Scientist: The surface this binder covers is a stretch of strands and a neighbouring helix on a bacterial hydrogenase maturation protease. The binder is a nanobody, and numbering runs sequentially along each chain.

Target: MTQANILVAGIGNIFLGDDGFGVEVVQQLKRRQIPESVQVIDFGIRGLDLGYALMEDRDGVILIDATLRGGEPGSLYVLEPHLDELPDGEPQALTIEAHSMVPERVLRWVKACKGALPPVRIVGCEPFHLPDADEILHGLSPPVSRVVPNAVELVLFCIEEFQKQGSPQNPVHSHPLKPVNNLPKDS

Starting nanobody: QVQLQESGGGLVQTGGSLRLSCKASGRTSLVLTMAWSRQAPGKQREFVASIAVVAGSTYYSGSVKGRFTVSRDNAKETVYLQMNDLKPEDSAVYYCAAANIWNEKPKLSDFEYWGRGTQVTVSS

This is the structural model for those sequences.
């Protein structure tokens, strides 16, 4: 029985308060017993590094990121990306690497290069506080920090789900995603 | 895409116990929270109890805390509500609900999927 090759990607800027959620979950997850076929990486804000990691063959991908959906701070979500646009070439995805991570743009770039994406799940947390770009805030707010253990368990559950199904039979059913570049990073 | 089927309702005497079940089917892999709510005639639907599908943490409304217990079986497809020390004010239609969101203090607005309900009647 072939073990699934799963990438778990922590995303976010640890200097922007709750935007560090994904990185913190990855740090906690590394303390857990994880199958050898699962790669856990802190990508922070480096979108190009994530893109190259996704160019490798993957049976499943879990992205961990702060997610604005209008829920109560500290709410957790599991989402499947909906890339309703077909591949539009290899355009601007390489330009997102320098300053901020935009996971949807990275996924679009990878899909354009490879023709398809592996199954992707986003484990998100509703932030309490995301500071302005000119303000540095270290550490997660209490509502977000308190739910990190629950997020770790949720990621482990997603790993198990990918491993039960194997790689070829994934009944993909898209859900609407949060808007890309929403507040506080854009209007 | 998630279907919820409640069972276990009925008539019970004050002080008695009853156990409700809710079986989830369909696309349940994204369900993070299952919950119970209730609605008495002429009243608004109110939150009763919830359980996180993965972590198993629970949350109860103040009116049922200590008397009701929400639980989930190992298959993760069925949620139970054990109701002890039942009172006439617990009489209501009980609804199972599911959400693709989890939070520490769920609100009814968090829940997208609802069952058809099961009647619980507590006689004096």
């Amino acid at each position: 029985m072939t073990q699934a090759n799963i990438l778990v990607a922590g995303i976010g800027n640890i200097f922007l308060g709750d935007d560090g959620f994904g990185v913190e979950v990855v740090q906690q997850l590394k303390r857990r017993q994880i199958p050898e076929s699962v790669q856990v990486i802190d990508f922070g804000i480096r979108g190009l590094d994530l893109g190259y990691a996704l160019m490798e063959d993957r049976d499943g991908v879990i992205l961990i990121d702060a997610t604005l959906r209008g829920g109560e701070p500290g709410s957790l979500y599991v989402l499947e990306p909906h890339l309703d646009e077909l591949p539009d070439g290899e355009p601007q995805a390489l330009t997102i690497e320098a300053h901020s991570m935009v996971p949807e743009r990275v996924l679009r770039w990878v899909k354009a290069c490879k023709g398809a994406l592996p199954p992707v799940r986003i484990v998100g947390c509703e932030p309490f506080h995301l500071p302005d770009a000119d303000e540095i805030l270290h550490g997660l707010s209490p509502p977000v920090s308190r739910v990190v253990p629950n997020a770790v368990e949720l990621v482990l559950f997603c790993i198990e789900e990918f491993q039960k199904q194997g790689s070829p039979q994934n009944p993909v059913h898209s859900h609407p995603l949060k808007p890309v570049n929403n507040l506080p990073k854009d209007s | 895409q998630v279907q919820l089927q409640e069972s276990g309702g009925g008539l019970v005497q004050t002080g008695g116990s009853l156990r409700l079940s809710c079986k989830a089917s369909g696309r349940t892999s994204l369900v993070l929270t299952m919950a119970w709510s209730r609605q008495a005639p002429g009243k608004q639907r109110e939150f009763v109890a919830s359980i996180a599908v993965v972590a198993g943490s629970t949350y109860y409304s103040g009116s049922v805390k200590g008397r009701f217990t929400v639980s989930r079986d190992n298959a993760k497809e069925t949620v139970y509500l054990q109701m002890n020390d039942l009172k006439p004010e617990d009489s209501a239609v009980y609804y199972c609900a599911a959400a693709n969101i989890w939070n520490e203090k769920p609100k009814l607005s968090d829940f997208e999927y609802w069952g058809r309900g099961t009647q619980v009647t507590v006689s004096s």

How do they meet?

Colleague: The nanobody's CDR1 lies against the target's strand around Val78, CDR2 faces the helix around Leu154, and CDR3 reaches both. Every structure and outcome here is computed rather than measured. Each trial modifies the best design so far, the parent.

Scientist: Does N103F, in CDR3, strengthen or weaken the predicted complex?

Colleague: It weakens it greatly. Asn103 rests against the target's Ser75, whereas with phenylalanine no reliable binding pose emerges. A large nonpolar ring may suit this polar spot poorly.

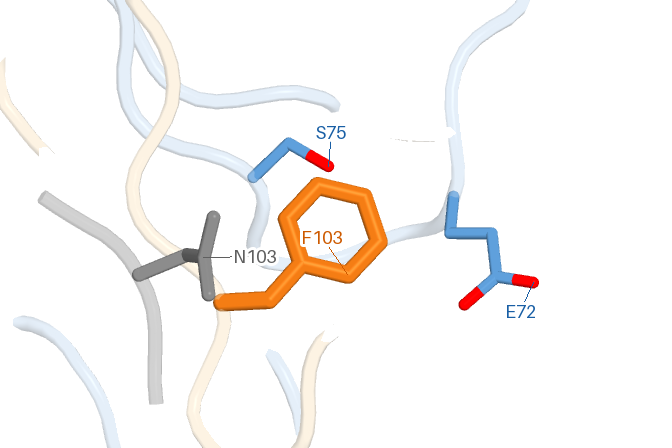
N103F near the target's Glu72 and Ser75, with the old side chain gray, the new one orange and target residues blue. Here and below, any dashes link polar atoms that lie close in one sampled model; the text goes by what most predictions agree on, which may be fewer bonds.

Scientist: Which direction does predicted affinity move with N103H?

Colleague: It stays about level. Histidine keeps the Ser75 contact, reaches the target's Glu72 and hydrogen-bonds to its Pro73 backbone. The pose shifts, though, and the binder's Glu104 leaves the target's Val147. A polar ring seems tolerable, but we keep Asn103.

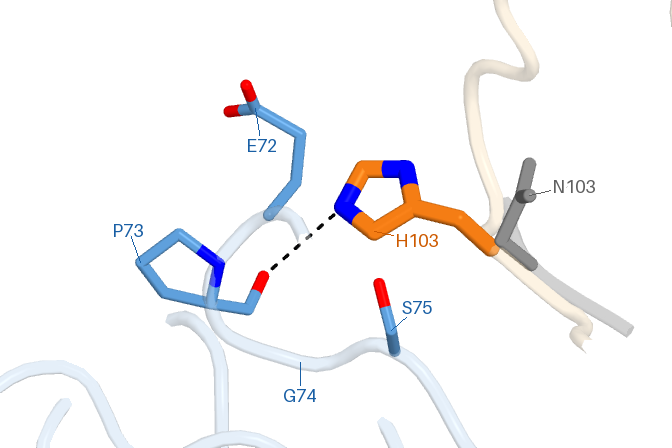
N103H with the target's Glu72, Pro73, Gly74 and Ser75.

Scientist: What's the verdict on L32V in CDR1 with W102L in CDR3?

Colleague: Favourable: predicted binding improves, and this becomes the parent. Both side chains shrink. Val32 keeps the target's Val78 and Leu154 but loses Tyr77. Leu102 keeps its packing and backbone hydrogen bond with the target's Leu76 but loses Val147 and Asn150. Meanwhile, the binder's Ser29 and Asn100 gain hydrogen bonds to Arg121 and the Val78 backbone, respectively. Those may outweigh the losses, but this trial can't separate the substitutions.

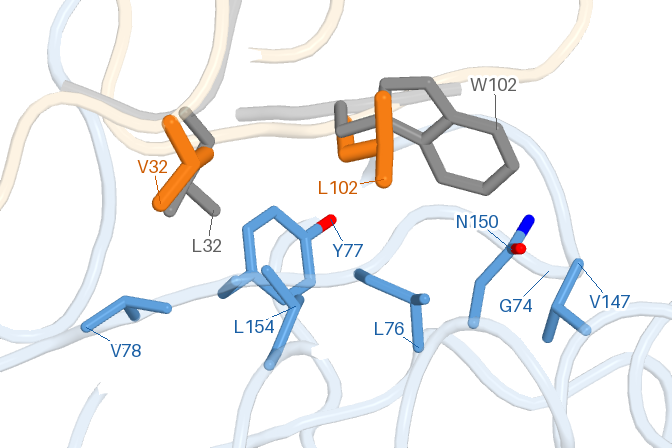
L32V and W102L with the target's Leu76, Tyr77, Val78, Val147, Asn150 and Leu154.

Scientist: Do N100Q and L102W, both in CDR3, make it a better binder?

Colleague: No, it's predicted to be much the same, so the parent stays. Gln100 bonds to the target's Val78 backbone as asparagine does, and Trp102 recovers Val147 and Asn150. The contacts don't explain why that extra packing brings no gain.

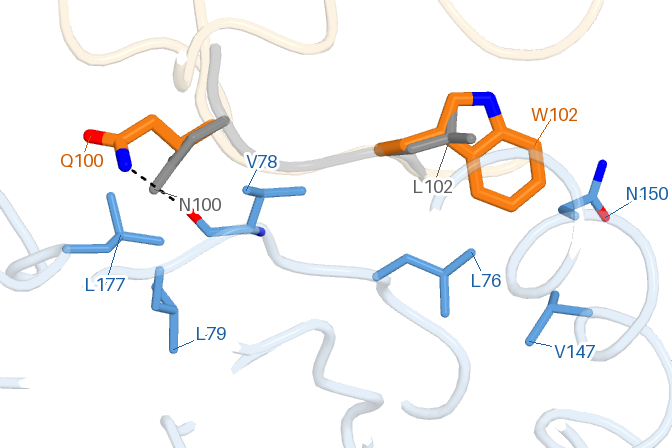
N100Q and L102W with the target's Leu76, Val78, Val147 and Asn150.

Scientist: Does L30R, in CDR1, strengthen or weaken the complex?

Colleague: It weakens the modelled complex sharply. Leu30 lies against the target's Val78, Glu80 and Arg121. Arginine adds Leu79 and a hydrogen bond to the Val78 backbone, but loses Arg121 as the pose shifts. Repulsion between the arginines is a plausible cause.

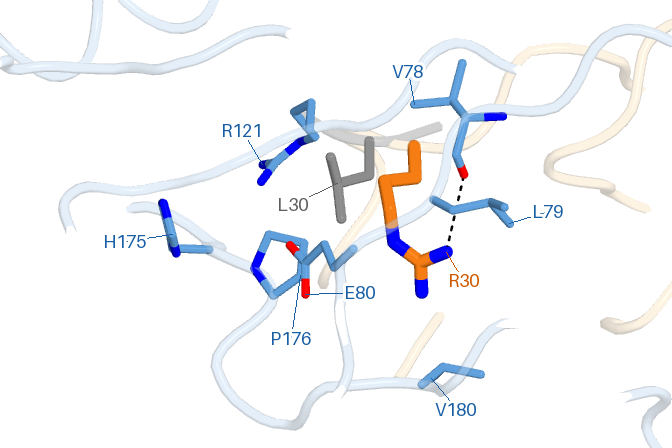
L30R with the target's Val78, Leu79, Glu80 and Arg121.

Scientist: Where does affinity go with L30E plus L102K?

Colleague: Steeply downward, in the prediction. Leucines that pack around the target's Val78 and Leu76 both become charged, and no dependable pose remains. Burying charge is costly, which could explain it, but either substitution might be responsible.

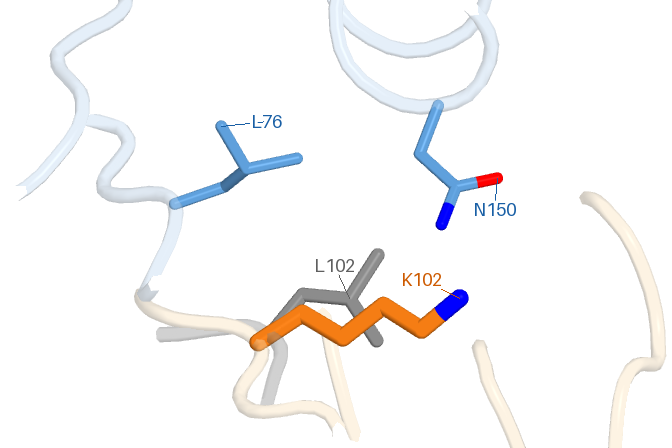
L102K, with the variant laid onto the parent's pose, near the target's Leu76 and Asn150.

Scientist: And the verdict on L102W alone?

Colleague: Favourable, with stronger predicted binding, so it's the new parent. The pose adjusts, and tryptophan keeps Leu76 while reaching Val147 and Asn150 on the target's helix. Its broad ring apparently bridges strand and helix where leucine falls short. This suggests that Gln100 cancelled the benefit earlier. The parent now differs from the start only by L32V, so that substitution is favoured in its own right.

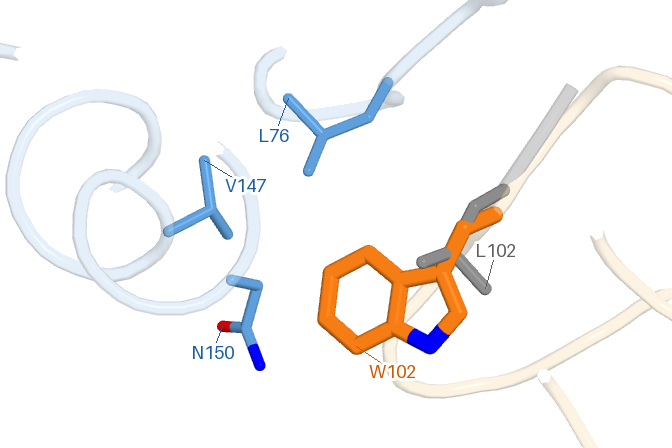
L102W with the target's Leu76, Val147 and Asn150.

Scientist: Does E112Y, in CDR3, make a better binder?

Colleague: No, a far worse one is predicted. Neither side chain touches the target consistently, yet the pose shifts and the binder's Leu30 loses the target's Val78. Direct contacts don't explain this; perhaps Glu112 supports the loop's shape.

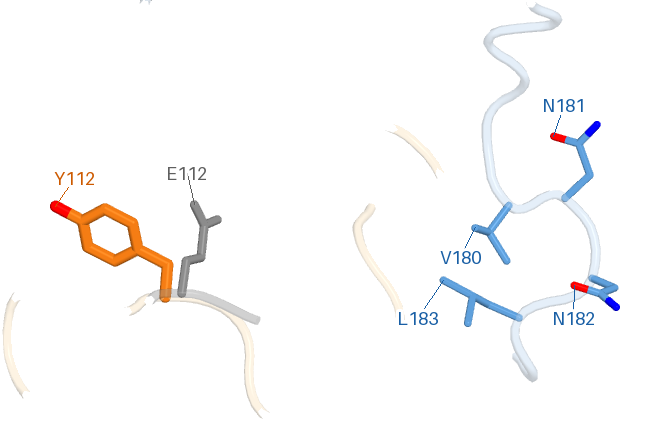
E112Y with the target's Val180, Asn181, Asn182 and Leu183.

Scientist: Do L30Y and W102G together strengthen or weaken the complex?

Colleague: They weaken it substantially in the model. Tyr30 keeps leucine's partners and adds the target's Leu79. Gly102 retains the backbone bond to Leu76 but loses all of tryptophan's packing, and the pose moves. I suspect the missing ring, though neither substitution is isolated.

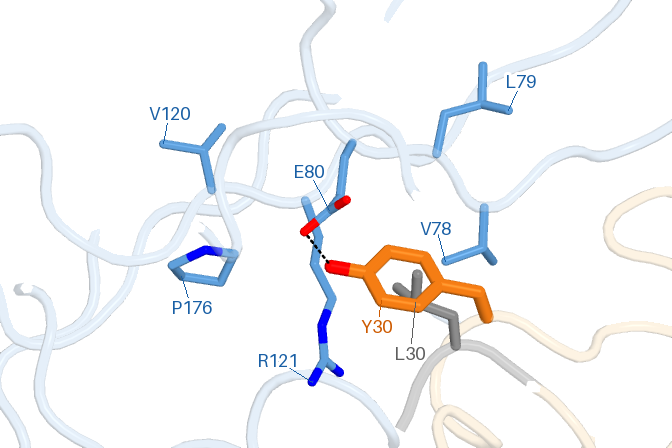
L30Y with the target's Val78, Leu79, Glu80 and Arg121.

Scientist: Which way does affinity move with A55F, in CDR2?

Colleague: Upward, by prediction, and we carry it forward. Alanine has no lasting contact, while phenylalanine lies across the target's Asn150, Glu153 and Leu154. Covering that helix face probably buries enough surface to outweigh losses elsewhere, such as the binder's Val32 leaving Leu154.

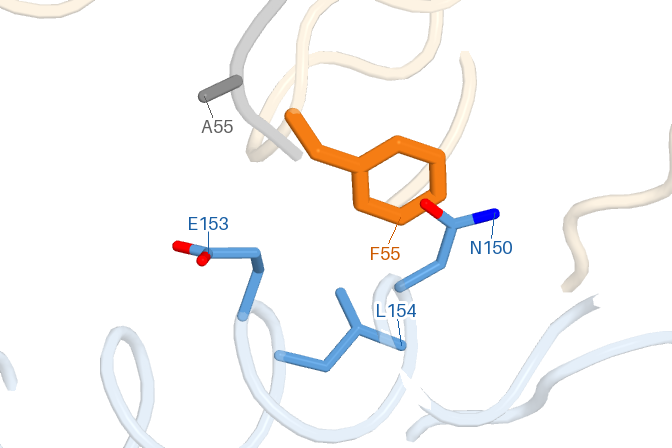
A55F with the target's Asn150, Glu153 and Leu154.

Scientist: What's the verdict on S29G with L30F, in CDR1?

Colleague: Neutral. Predicted binding is essentially unchanged, so neither is kept. Glycine gives up serine's hydrogen bond to the target's Arg121 and only grazes the surface. Phe30 keeps leucine's contacts and adds Leu79. The effects may cancel, or both may be small.

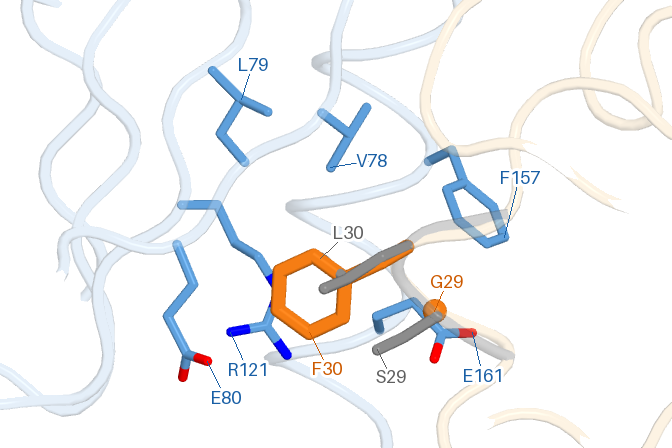
S29G and L30F with the target's Val78, Leu79, Glu80, Arg121, Phe157 and Glu161.

Scientist: Does L30N make it a better binder?

Colleague: No, it's predicted to be about equal, and Leu30 stays. Asparagine still touches the target's Val78, loses Glu80, and hydrogen-bonds to Arg121 instead of packing against it. So this position apparently accepts an uncharged polar group too.

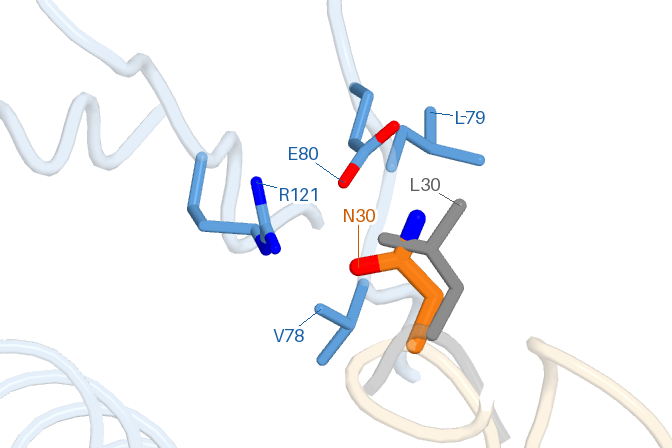
L30N with the target's Val78, Leu79, Glu80 and Arg121.

Scientist: Does I101V, in CDR3, strengthen or weaken the complex?

Colleague: Neither, as modelled, so we keep isoleucine. Valine is a carbon shorter and loses the target's Ser75 while holding Tyr77. The Ser75 contact seems to contribute little.

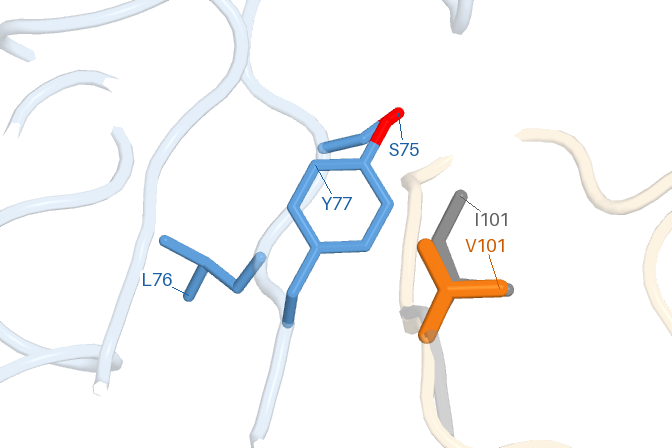
I101V with the target's Ser75, Leu76 and Tyr77.

Scientist: Where does affinity move with S29Y?

Colleague: Hardly anywhere, in the prediction, and the parent stands. Tyrosine trades serine's hydrogen bond to the target's Arg121 for one to Glu80, and packs against both. The pose shifts and the binder's Leu30 loses Arg121, so it looks like an even exchange.

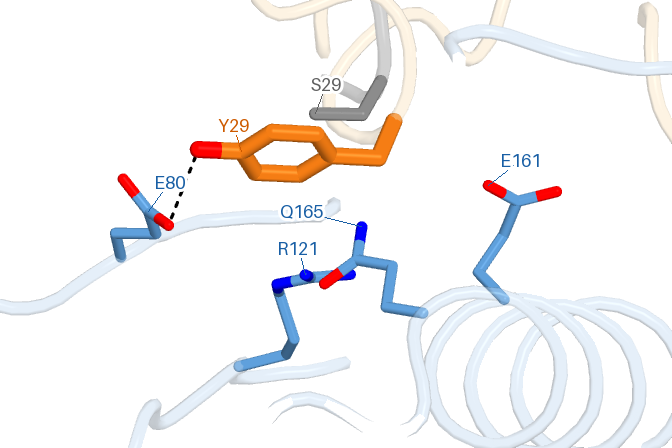
S29Y with the target's Glu80 and Arg121.

Scientist: And the verdict on F55N?

Colleague: Strongly unfavourable, with much weaker predicted binding. Asparagine only brushes the target's Asn150, the packing on Glu153 and Leu154 disappears, and the nanobody takes a different pose. As with alanine, a small side chain seems unable to cover this patch.

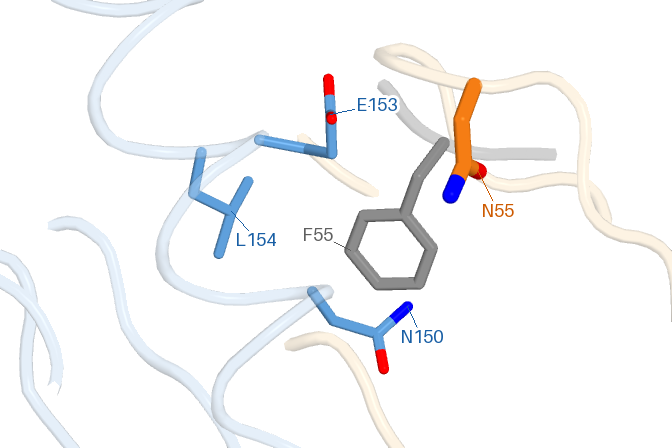
F55N with the target's Asn150, Glu153 and Leu154.

Scientist: Which design comes out best overall?

Colleague: The one carrying L32V and A55F. It is predicted to bind far better than the start, with a confidently modelled interface.

Final nanobody: QVQLQESGGGLVQTGGSLRLSCKASGRTSLVVTMAWSRQAPGKQREFVASIAVVFGSTYYSGSVKGRFTVSRDNAKETVYLQMNDLKPEDSAVYYCAAANIWNEKPKLSDFEYWGRGTQVTVSS

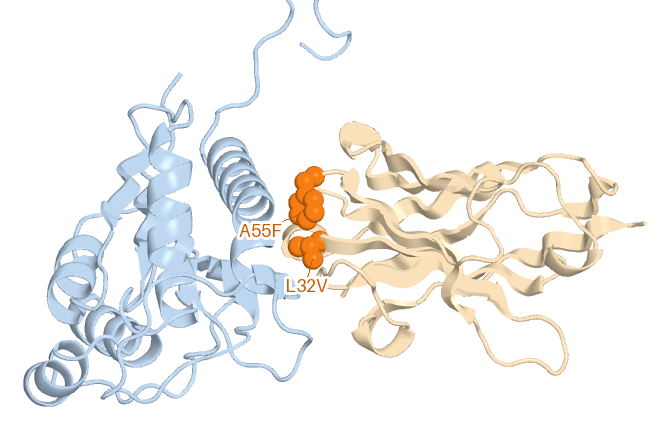
The final complex, with the target pale blue, the binder pale orange and the side chains changed by L32V and A55F as orange spheres.

Scientist: So what does this target want from a binder?

Colleague: The predictions favour backbone pairing with its strand and broad nonpolar cover on its helix. The binder's Asn100 and Trp102 bond to the backbone of the target's Val78 and Leu76. Tryptophan at 102 also reaches the helix, where phenylalanine at 55 packs alongside Val54. Valine is preferred to leucine at 32. The binder's Arg27, Glu104 and Lys107 form salt bridges with the target's Glu80, Arg146 and Glu72, though no trial tests them.

There is latitude at binder position 29, isoleucine or valine serves at 101, uncharged residues such as leucine or asparagine suit 30, and polar ones suit 103. The predictions argue against arginine at 30, phenylalanine at 103, small side chains at 55 and tyrosine at 112. Lengthening Asn100, putting glycine at 102, or placing charges at 30 and 102 also looks risky, although that evidence comes from paired substitutions.